An aspartate on one helix, with leucines nearby and further acidic residues around it, marked this site on a putative secreted Zn-dependent protease from the Rhizobium/Agrobacterium group. The binder was an antibody Fv, numbered sequentially along VH and VL. All structures and binding outcomes here were computed, and none came from an experiment.

Target sequence: MRSFRRSPRVPVLKSATTLTILLALTAPLAAQPVVTKTYSYFSIGGKTAEDLDAELERRGPLTRHTGARHPGATEIKFGGEVSYVERGGRCSIGAVKVTVRTHIILPRWRNRGAASGTLASIWDALSADIKRHEERHAEIARTHARTLEARLLAIRPARDCDILEKRVGEISREAIDSHDREQVRFDAVESKNFDSRIMRVLKNRGVSAQ

Starting Fv: VH: QVQLLESGAELARPGASVKLSCKASGYSFLGNTIQWVRQRPGQGLEWIGAINLNNGDTRYSQKFKGKATLTADTSSSTASMQLSSLASEDSAVYYCARGIFFFFYWGQGTSVTVSS VL: DIQMTQSPSSLSASLGGKVTITCKANQDIGNQLAWYQHKPGKGPRLLIYYTELLASGISSRFSGSGSGRDYSFSISNLEPEDAATYYCLQDYSDPLTFGGGTKLEIK

Here is the predicted structure of the unmutated complex.
């Protein structure tokens, strides 16, 4: 399961009068979400297809969602900063900065360089599918981050900054919940299609000894 | 570690039906397709059909259409095969195996005996 | 349907010897062939897949080769536990089909 940070818990600049004026003058300067993507690898051994199967099950990342090990993982962390502008007894959204950090964990087979042509092709098909799957998790997170940022920027002014802060919290929780549901749906579809997808990739690679 | 666990031996009368089960454990990149194979006394191995544990898609040998019905319970990772209208020629050992290509993991076999 | 003709149907050989079993398909199966060992009271065991790849835990005394329609399986330095029935399987197209089997006895 990917880790989320809850709604932004950012410093609100309380020296409001000077900062308020600057933010009002910079309207259409909304930034796109800050996205970072990093990779790490877990090492697996083995010399046979069954060995690889067992090594992935034994050494793969453990997820909170299933409590089981998987052949890869994508850790996702949402964050952000929201500033508020208080002027004339009204509060409005100032700057919004949403962040999403994704960390993709992939297998690396120690013996790949020494593997036979057929087994190497089977591994290359599997590892490419694992990478594609985990990259898709990251893309889903990025899309939801962009949506969250747009929603936060669209919040209308209120009489009190406490009202806006509560609304920011509600929208952020809703966005994270929506993200989590899409991630679960994606994994369900991928699981249903795994066998046919892998067979198609193997056919396309022309898996044969000669 | 147990990969495939088949149900116990069956003794049935002609015309009856039996349902055999095969419980798969663990995730495998070798796929989630359960293959069914039989061996009649003194004969070789015959492929019956296959079922995908995740989506329920089935494939059948033409010989076994109408005889065998494959089902899957995705929540318990269990494949089942119902053999209908049993006759003496259905007496055999029935195996489940796992793999989308080549049968890497096999169950222990379930004996079905049809006698009057 | 792909027919797999396995030869011989039975075979007797001495400890320490070598045996070879063949399977011939009635069409090209693109090296998509496996070999299984089957002993009474047990499930079959995968020995070789994709014509020549050894399955996990299988001795290098077992080997496979072939292409197109013609495939061979050999056991060298025969041991008493090699007594079994051996089957080839094509996985090229449905219906999946086995060879008729070869019963190996060790004298």
């Amino acid at each position: 399961m990917r880790s989320f940070r809850r709604s932004p818990r950012v410093p609100v600049l309380k020296s409001a009068t000077t900062l308020t004026i600057l933010l009002a003058l910079t309207a259409p300067l909304a930034a796109q979400p800050v996205v970072t993507k990093t990779y790490s690898y877990f090492s697996i051994g083995g010399k046979t297809a069954e060995d690889l199967d067992a090594e992935l099950e034994r050494r793969g990342p453990l997820t909170r969602h299933t409590g089981a090990r998987h052949p890869g993982a994508t850790e996702i962390k949402f964050g952000g900063e929201v500033s508020y502008v208080e002027r004339g007894g009204r509060c409005s959204i100032g700057a919004v900065k949403v962040t999403v950090r994704t960390h993709i964990i992939l297998p690396r087979w120690r013996n790949r360089g020494a593997a036979s042509g057929t087994l190497a092709s089977i591994w290359d098909a599997l590892s490419a599918d694992i990478k594609r799957h985990e990259e898709r998790h990251a893309e889903i997170a990025r899309t939801h981050a962009r949506t969250l940022e747009a929603r936060l920027l669209a919040i209308r002014p209120a009489r009190d900054c406490d009202i806006l802060e509560k609304r920011v919290g509600e929208i952020s929780r809703e966005a994270i919940d929506s993200h989590d549901r899409e991630q679960v749906r994606f994994d369900a579809v991928e699981s249903k299609n795994f066998d046919s997808r892998i067979m198609r990739v193997l056919k396309n690679r022309g898996v044969s000894a000669q | 570690q147990v990969q495939l666990l088949e149900s116990g031996a069956e003794l049935a009368r002609p015309g009856a039906s039996v349902k055999l089960s095969c419980k798969a454990s663990g995730y495998s990149f070798l796929g989630n397709t359960i293959q069914w194979v039989r061996q009649r006394p003194g004969q070789g191995l015959e492929w019956i059909g296959a079922i995908n544990l995740n989506n329920g898609d089935t494939r059948y040998s033409q010989k076994f259409k109408g005889k065998a019905t494959l089902t899957a319970d995705t929540s318990s990772s269990t494949a089942s095969m119902q053999l209908s209208s049993l006759a003496s020629e259905d007496s055999a050992v029935y195996y489940c195996a796992r793999g989308i290509f080549f049968f890497f993991y096999w169950g222990q076999g379930t004996s079905v005996t049809v006698s009057s | 349907d792909i027919q797999m003709t396995q030869s011989p149907s039975s075979l007797s050989a001495s400890l320490g010897g070598k045996v070879t079993i063949t399977c011939k398909a009635n069409q090209d199966i693109g090296n998509q062939l496996a070999w299984y060992q089957h002993k009474p009271g047990k499930g079959p065991r995968l020995l070789i897949y994709y014509t020549e790849l050894l399955a996990s835990g299988i001795s290098s005394r077992f080997s496979g080769s072939g292409s197109g329609r013609d495939y061979s399986f050999s056991i060298s330095n025969l041991e008493p536990e090699d007594a079994a029935t051996y089957y080839c399987l094509q996985d090229y197209s449905d219906p999946l089909t086995f060879g008729g089997g070869t019963k190996l006895e060790i004298k």

At the start, CDR-H1 lay against that aspartate, target D53, and also hydrogen-bonded to target D195. CDR-H3 covered target I122, I198, M199 and L202, while CDR-L2 ran along target T48, E50 and T118. Each mutant was compared with the reference, the best design up to that point.

The first mutant, VH Y27→G with VL A55→P, came out ahead in the prediction and became the reference. The tyrosine had rested on target P71, whereas glycine only grazed target E57; VL 55 stayed marginal. The Fv shifted, losing VH backbone hydrogen bonds to target D195 but gaining bonds from VH L30 to target D53, VL E52 to target T118 and VL S56 to target T48. The new seating may have mattered more than either side chain.

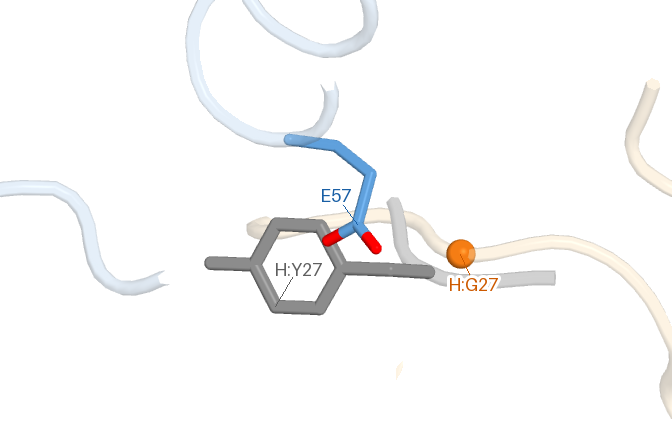
VH Y27→G near target E57, with the old binder laid onto the new pose (old side chain gray, new orange, target blue). Throughout, dashed lines are the polar contacts of just the one model drawn; the text follows the consensus of the predictions, so the two can differ.

With VH F29→Y, predicted affinity increased, and the tyrosine was kept. It retained the backbone bond to target D53 and the packing on target L56, P71 and F194, and additionally reached target I130. The slightly longer side chain probably filled this hydrophobic patch better.

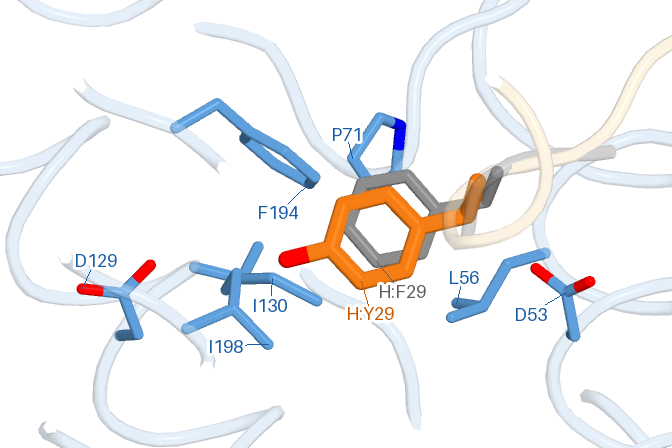
VH F29→Y among target D53, L56, P71, I130 and F194.

VH G31→Y had a strongly negative predicted effect. The ring lay on target D53, which glycine had only brushed, but VH S28 lost its backbone bond to target E57 and VH T33 its packing on target D195. Bulk here may have disturbed the loop's fit.

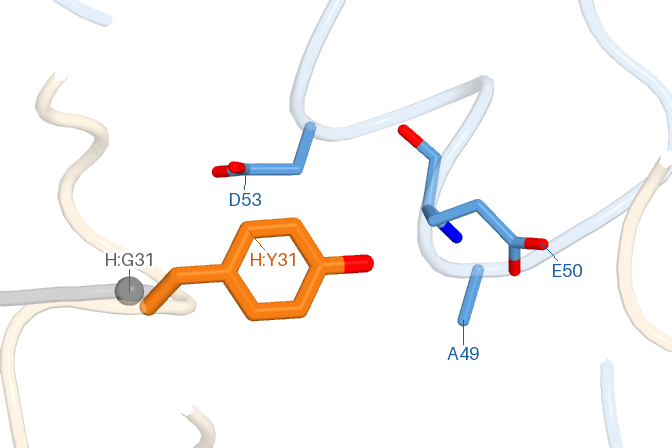
VH G31→Y beside target A49, E50 and D53.

The pair VH L30→F and VL E52→H was inferior by the score. Phenylalanine traded target F194 for L126, and histidine kept the bond to target T118 while adding packing. Elsewhere, VH N55 let go of target K192 and VH S28 of target E57, losses that perhaps outweighed the gains.

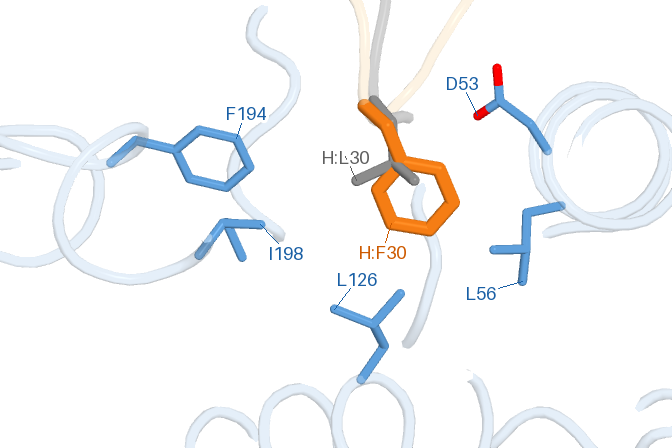
VH L30→F with target D53, L126 and F194.

Combining VH Y29→G, VH I100→L and VL E52→Y put the mutant far behind in the prediction. No reliable pose emerged. The mutations removed the ring at VH 29, reshaped a side chain lying on target F194, D195, I198 and M199, and replaced a partner of target T118. Their individual costs could not be separated.

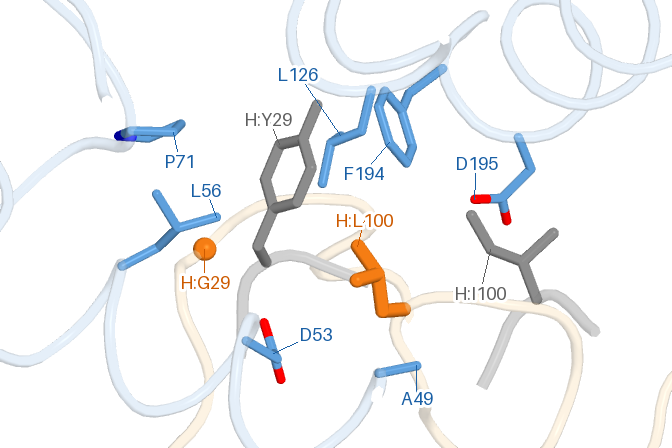
VH Y29→G and I100→L near target L56, P71, F194 and D195.

For VH N52→S, VL G30→A and VL Y92→F, predicted affinity decreased sharply. The shorter serine gave up asparagine's hydrogen bond and packing with target D195, a plausible cause. VL A30 remained peripheral, and VL F92 still lay on target K203, adding a backbone bond to it.

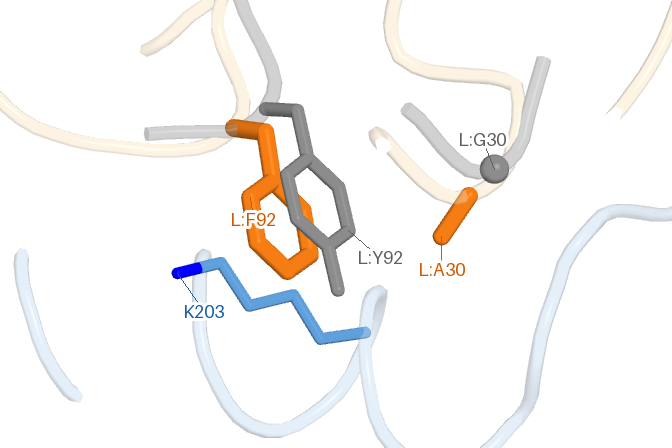
VL Y92→F and G30→A with target K203.

VL Y49→F, Y50→F and P55→Y together left the prediction about level, so the reference stood. Without its hydroxyl, VL 49 lost the bond to the backbone of target A49. VL F50 stayed on target I122 but moved toward L202 and R205, and VL Y55 packed on target E50. Gains and losses apparently balanced.

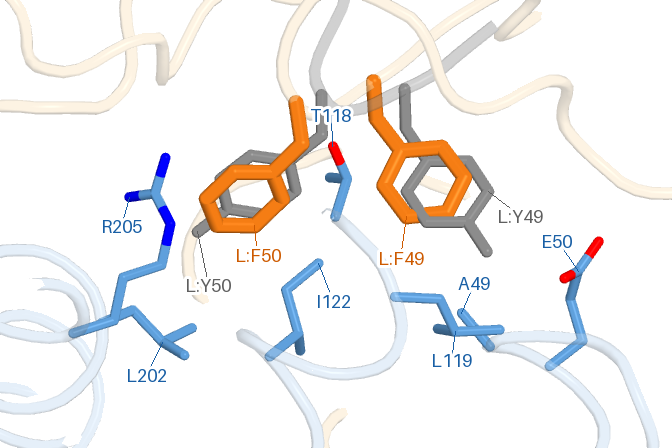
VL Y49→F and Y50→F near target A49, I122, L202 and R205.

The mutant carrying VH L30→K, T33→N and F104→R was far inferior by the score. Its placement was too uncertain to assign contacts. The original residues had touched target D53 and F194, D195, and E50, respectively. Positive charges might seem suited to these carboxylates, but they replaced hydrophobic packing, which may have been worth more.

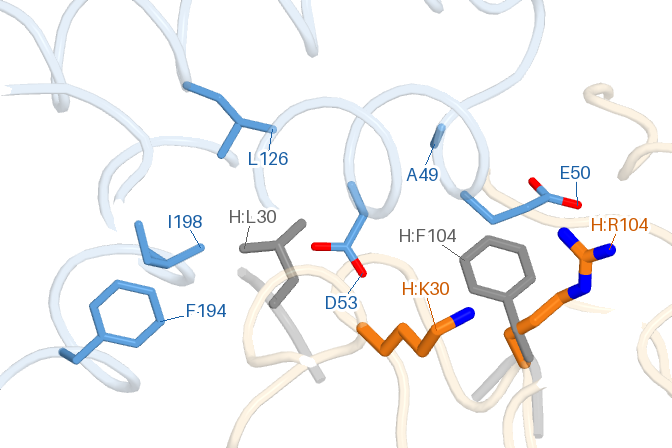
VH L30→K and F104→R near target E50, D53 and F194, with the mutant laid onto the earlier pose.

VH L30→F, VH D57→N and VL Q32→F had a positive predicted effect, and all were carried forward. VH F30 added target L126 and I198 to leucine's contacts, although VH Y29 withdrew from target L56 and I130. VH N57 exchanged a salt bridge with target K192 for a bond to its backbone. VL F32 covered target M199, L202 and K203, where glutamine had scarcely reached, so extra hydrophobic burial was one possible explanation.

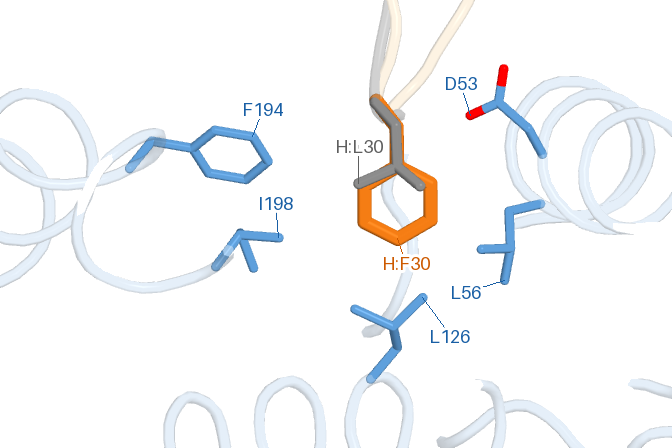
VH L30→F among target D53, L126, F194 and I198.

Reverting VH Y29→F made no appreciable difference to predicted affinity, and tyrosine stayed. Both rings lay on target P71 and F194, with the backbone bonded to target D53. Tyrosine no longer reached target I130 in this reference, which may explain why its earlier advantage had faded.

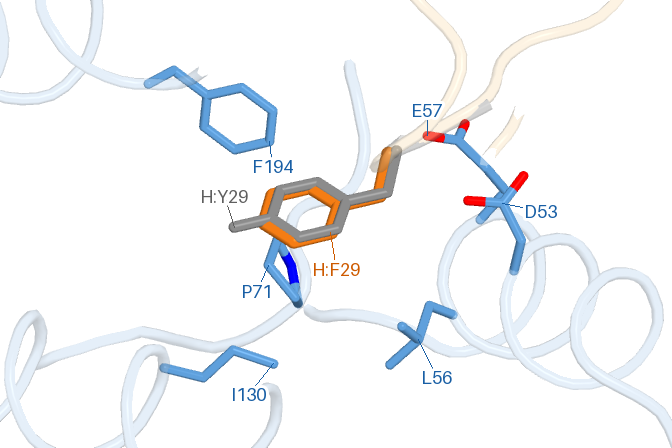
VH Y29→F with target D53, P71 and F194.

VL T51→V with VL E52→H tied with the reference and was not kept. Neither residue at VL 51 touched the target consistently. Histidine preserved the bond to target T118 and packed against it, while VL L53 slipped off target L119.

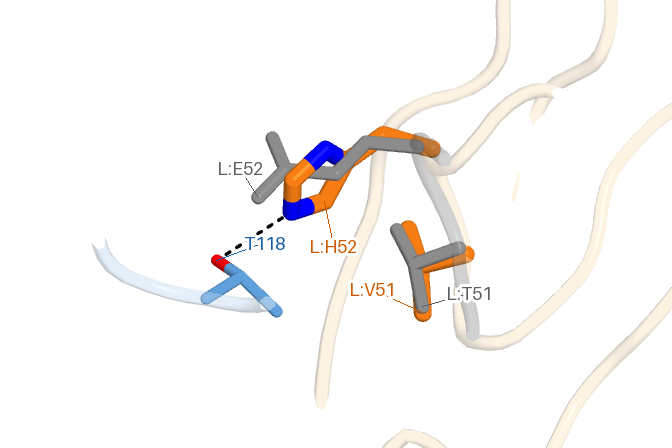
VL E52→H and T51→V near target T118.

The predicted effect of VH N55→S was neutral, and asparagine remained. Serine gave up the bond to the backbone of target S191 and most contact with target K192, while VH T33 regained packing on target D195. This edge of the interface seemed tolerant.

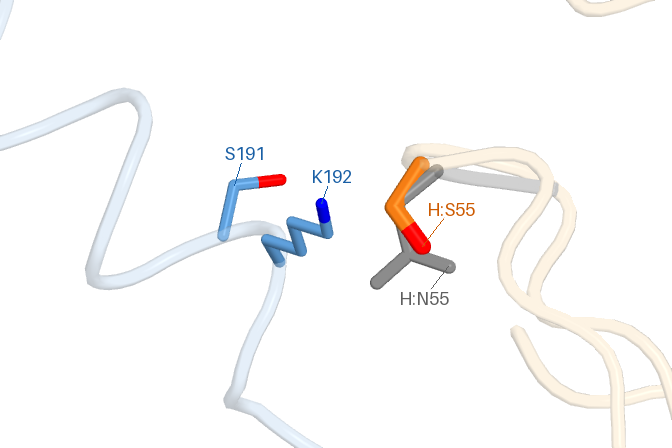
VH N55→S beside target S191 and K192.

With VH Y29→R, VL G30→K and VL D91→E, the design fell far behind in the prediction. Arginine kept target P71 but lost F194 and the backbone bond to D53, while both VL positions stayed marginal. A charged chain in place of the ring was the likeliest cause, though it was not tested alone.

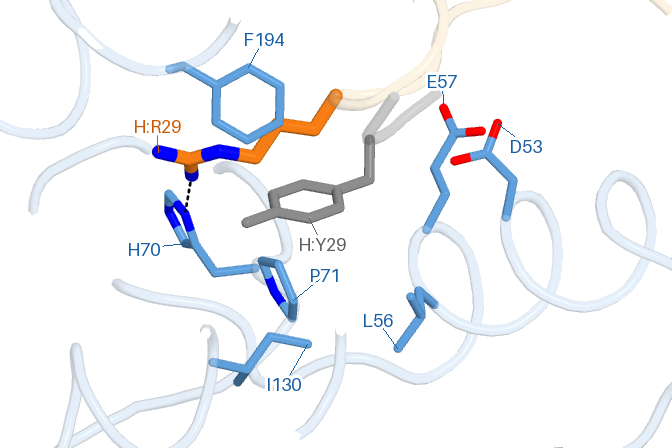
VH Y29→R near target D53, P71 and F194.

VL P55→G was equivalent by the score, so proline was retained. Neither residue did more than skim the target, and losing the neighbouring bond from VL S56 to target T48 carried no evident cost.

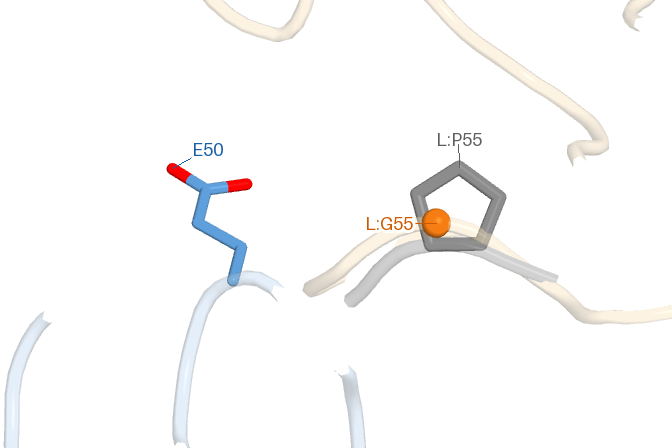
VL P55→G near target E50.

After the reversion VH F30→L, predicted affinity was about unchanged, and phenylalanine stayed. Leucine kept only the backbone bond to target D53, but VH Y29 recovered target L56 and I130. The neighbours apparently compensated for each other, suggesting that the earlier gain owed more to VH N57, VL F32 or both.

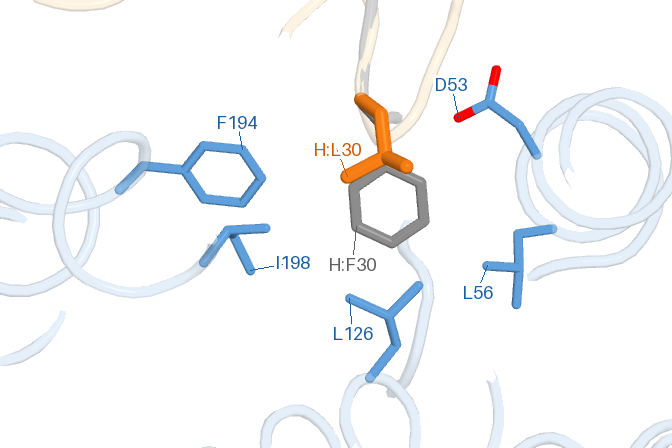
VH F30→L among target D53, L56, L126 and F194.

VH N55→S, VL E52→H and VL D91→L came out even with the reference and were set aside. Serine again loosened contact with target S191 and K192, and histidine again held target T118. Leucine, like aspartate, hardly touched target M199, so its hydrophobicity seemed to go unused.

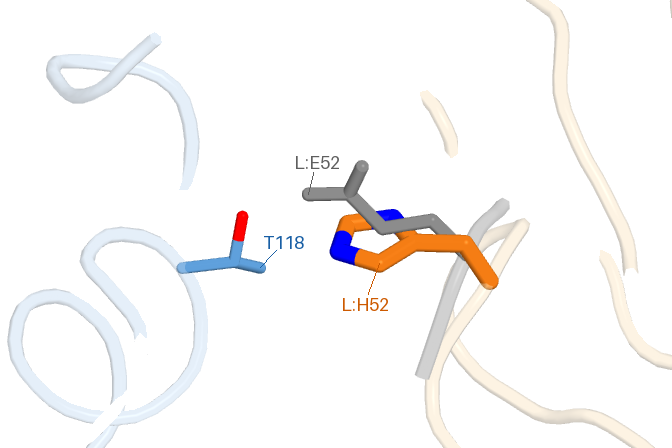
VL E52→H beside target T118.

The best design overall carried VH Y27→G, F29→Y, L30→F and D57→N with VL Q32→F and A55→P. It came out far ahead of the start in the prediction, with a confidently modelled interface.

Final Fv: VH: QVQLLESGAELARPGASVKLSCKASGGSYFGNTIQWVRQRPGQGLEWIGAINLNNGNTRYSQKFKGKATLTADTSSSTASMQLSSLASEDSAVYYCARGIFFFFYWGQGTSVTVSS VL: DIQMTQSPSSLSASLGGKVTITCKANQDIGNFLAWYQHKPGKGPRLLIYYTELLPSGISSRFSGSGSGRDYSFSISNLEPEDAATYYCLQDYSDPLTFGGGTKLEIK

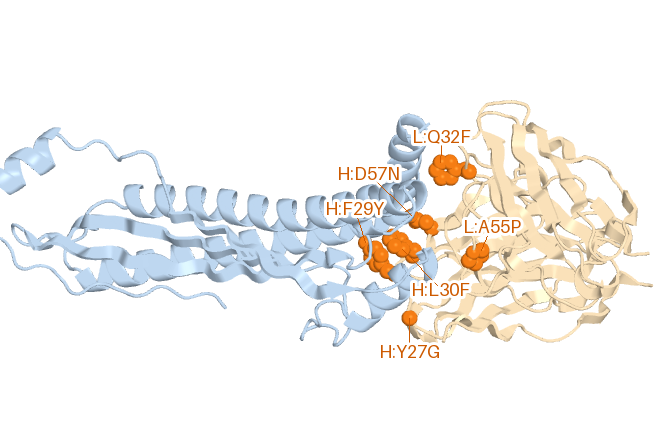
The final complex, with the target pale blue, the binder pale orange and side chains that differ from the start as orange spheres.

The predictions favored an aromatic ring at VH 29 against target P71 and F194, phenylalanine or leucine at VH 30, and backbone bonds from both to target D53. The best design covered target F194, I198, M199 and L202 with hydrophobic side chains, including VH I100, VH F101 and VL F32. It met target D195 with the neutral polar groups of VH T33 and N52, and target T118 with a hydrogen-bonding residue at VL 52, either glutamate or histidine. VH 55 and VL 55 tolerated substitution.

The clearest thing to avoid was tyrosine in place of VH G31. Glycine or arginine at VH 29, serine at VH 52 and positive charges at VH 30 and 104 also appeared in strongly disfavored mutants, though always alongside other mutations.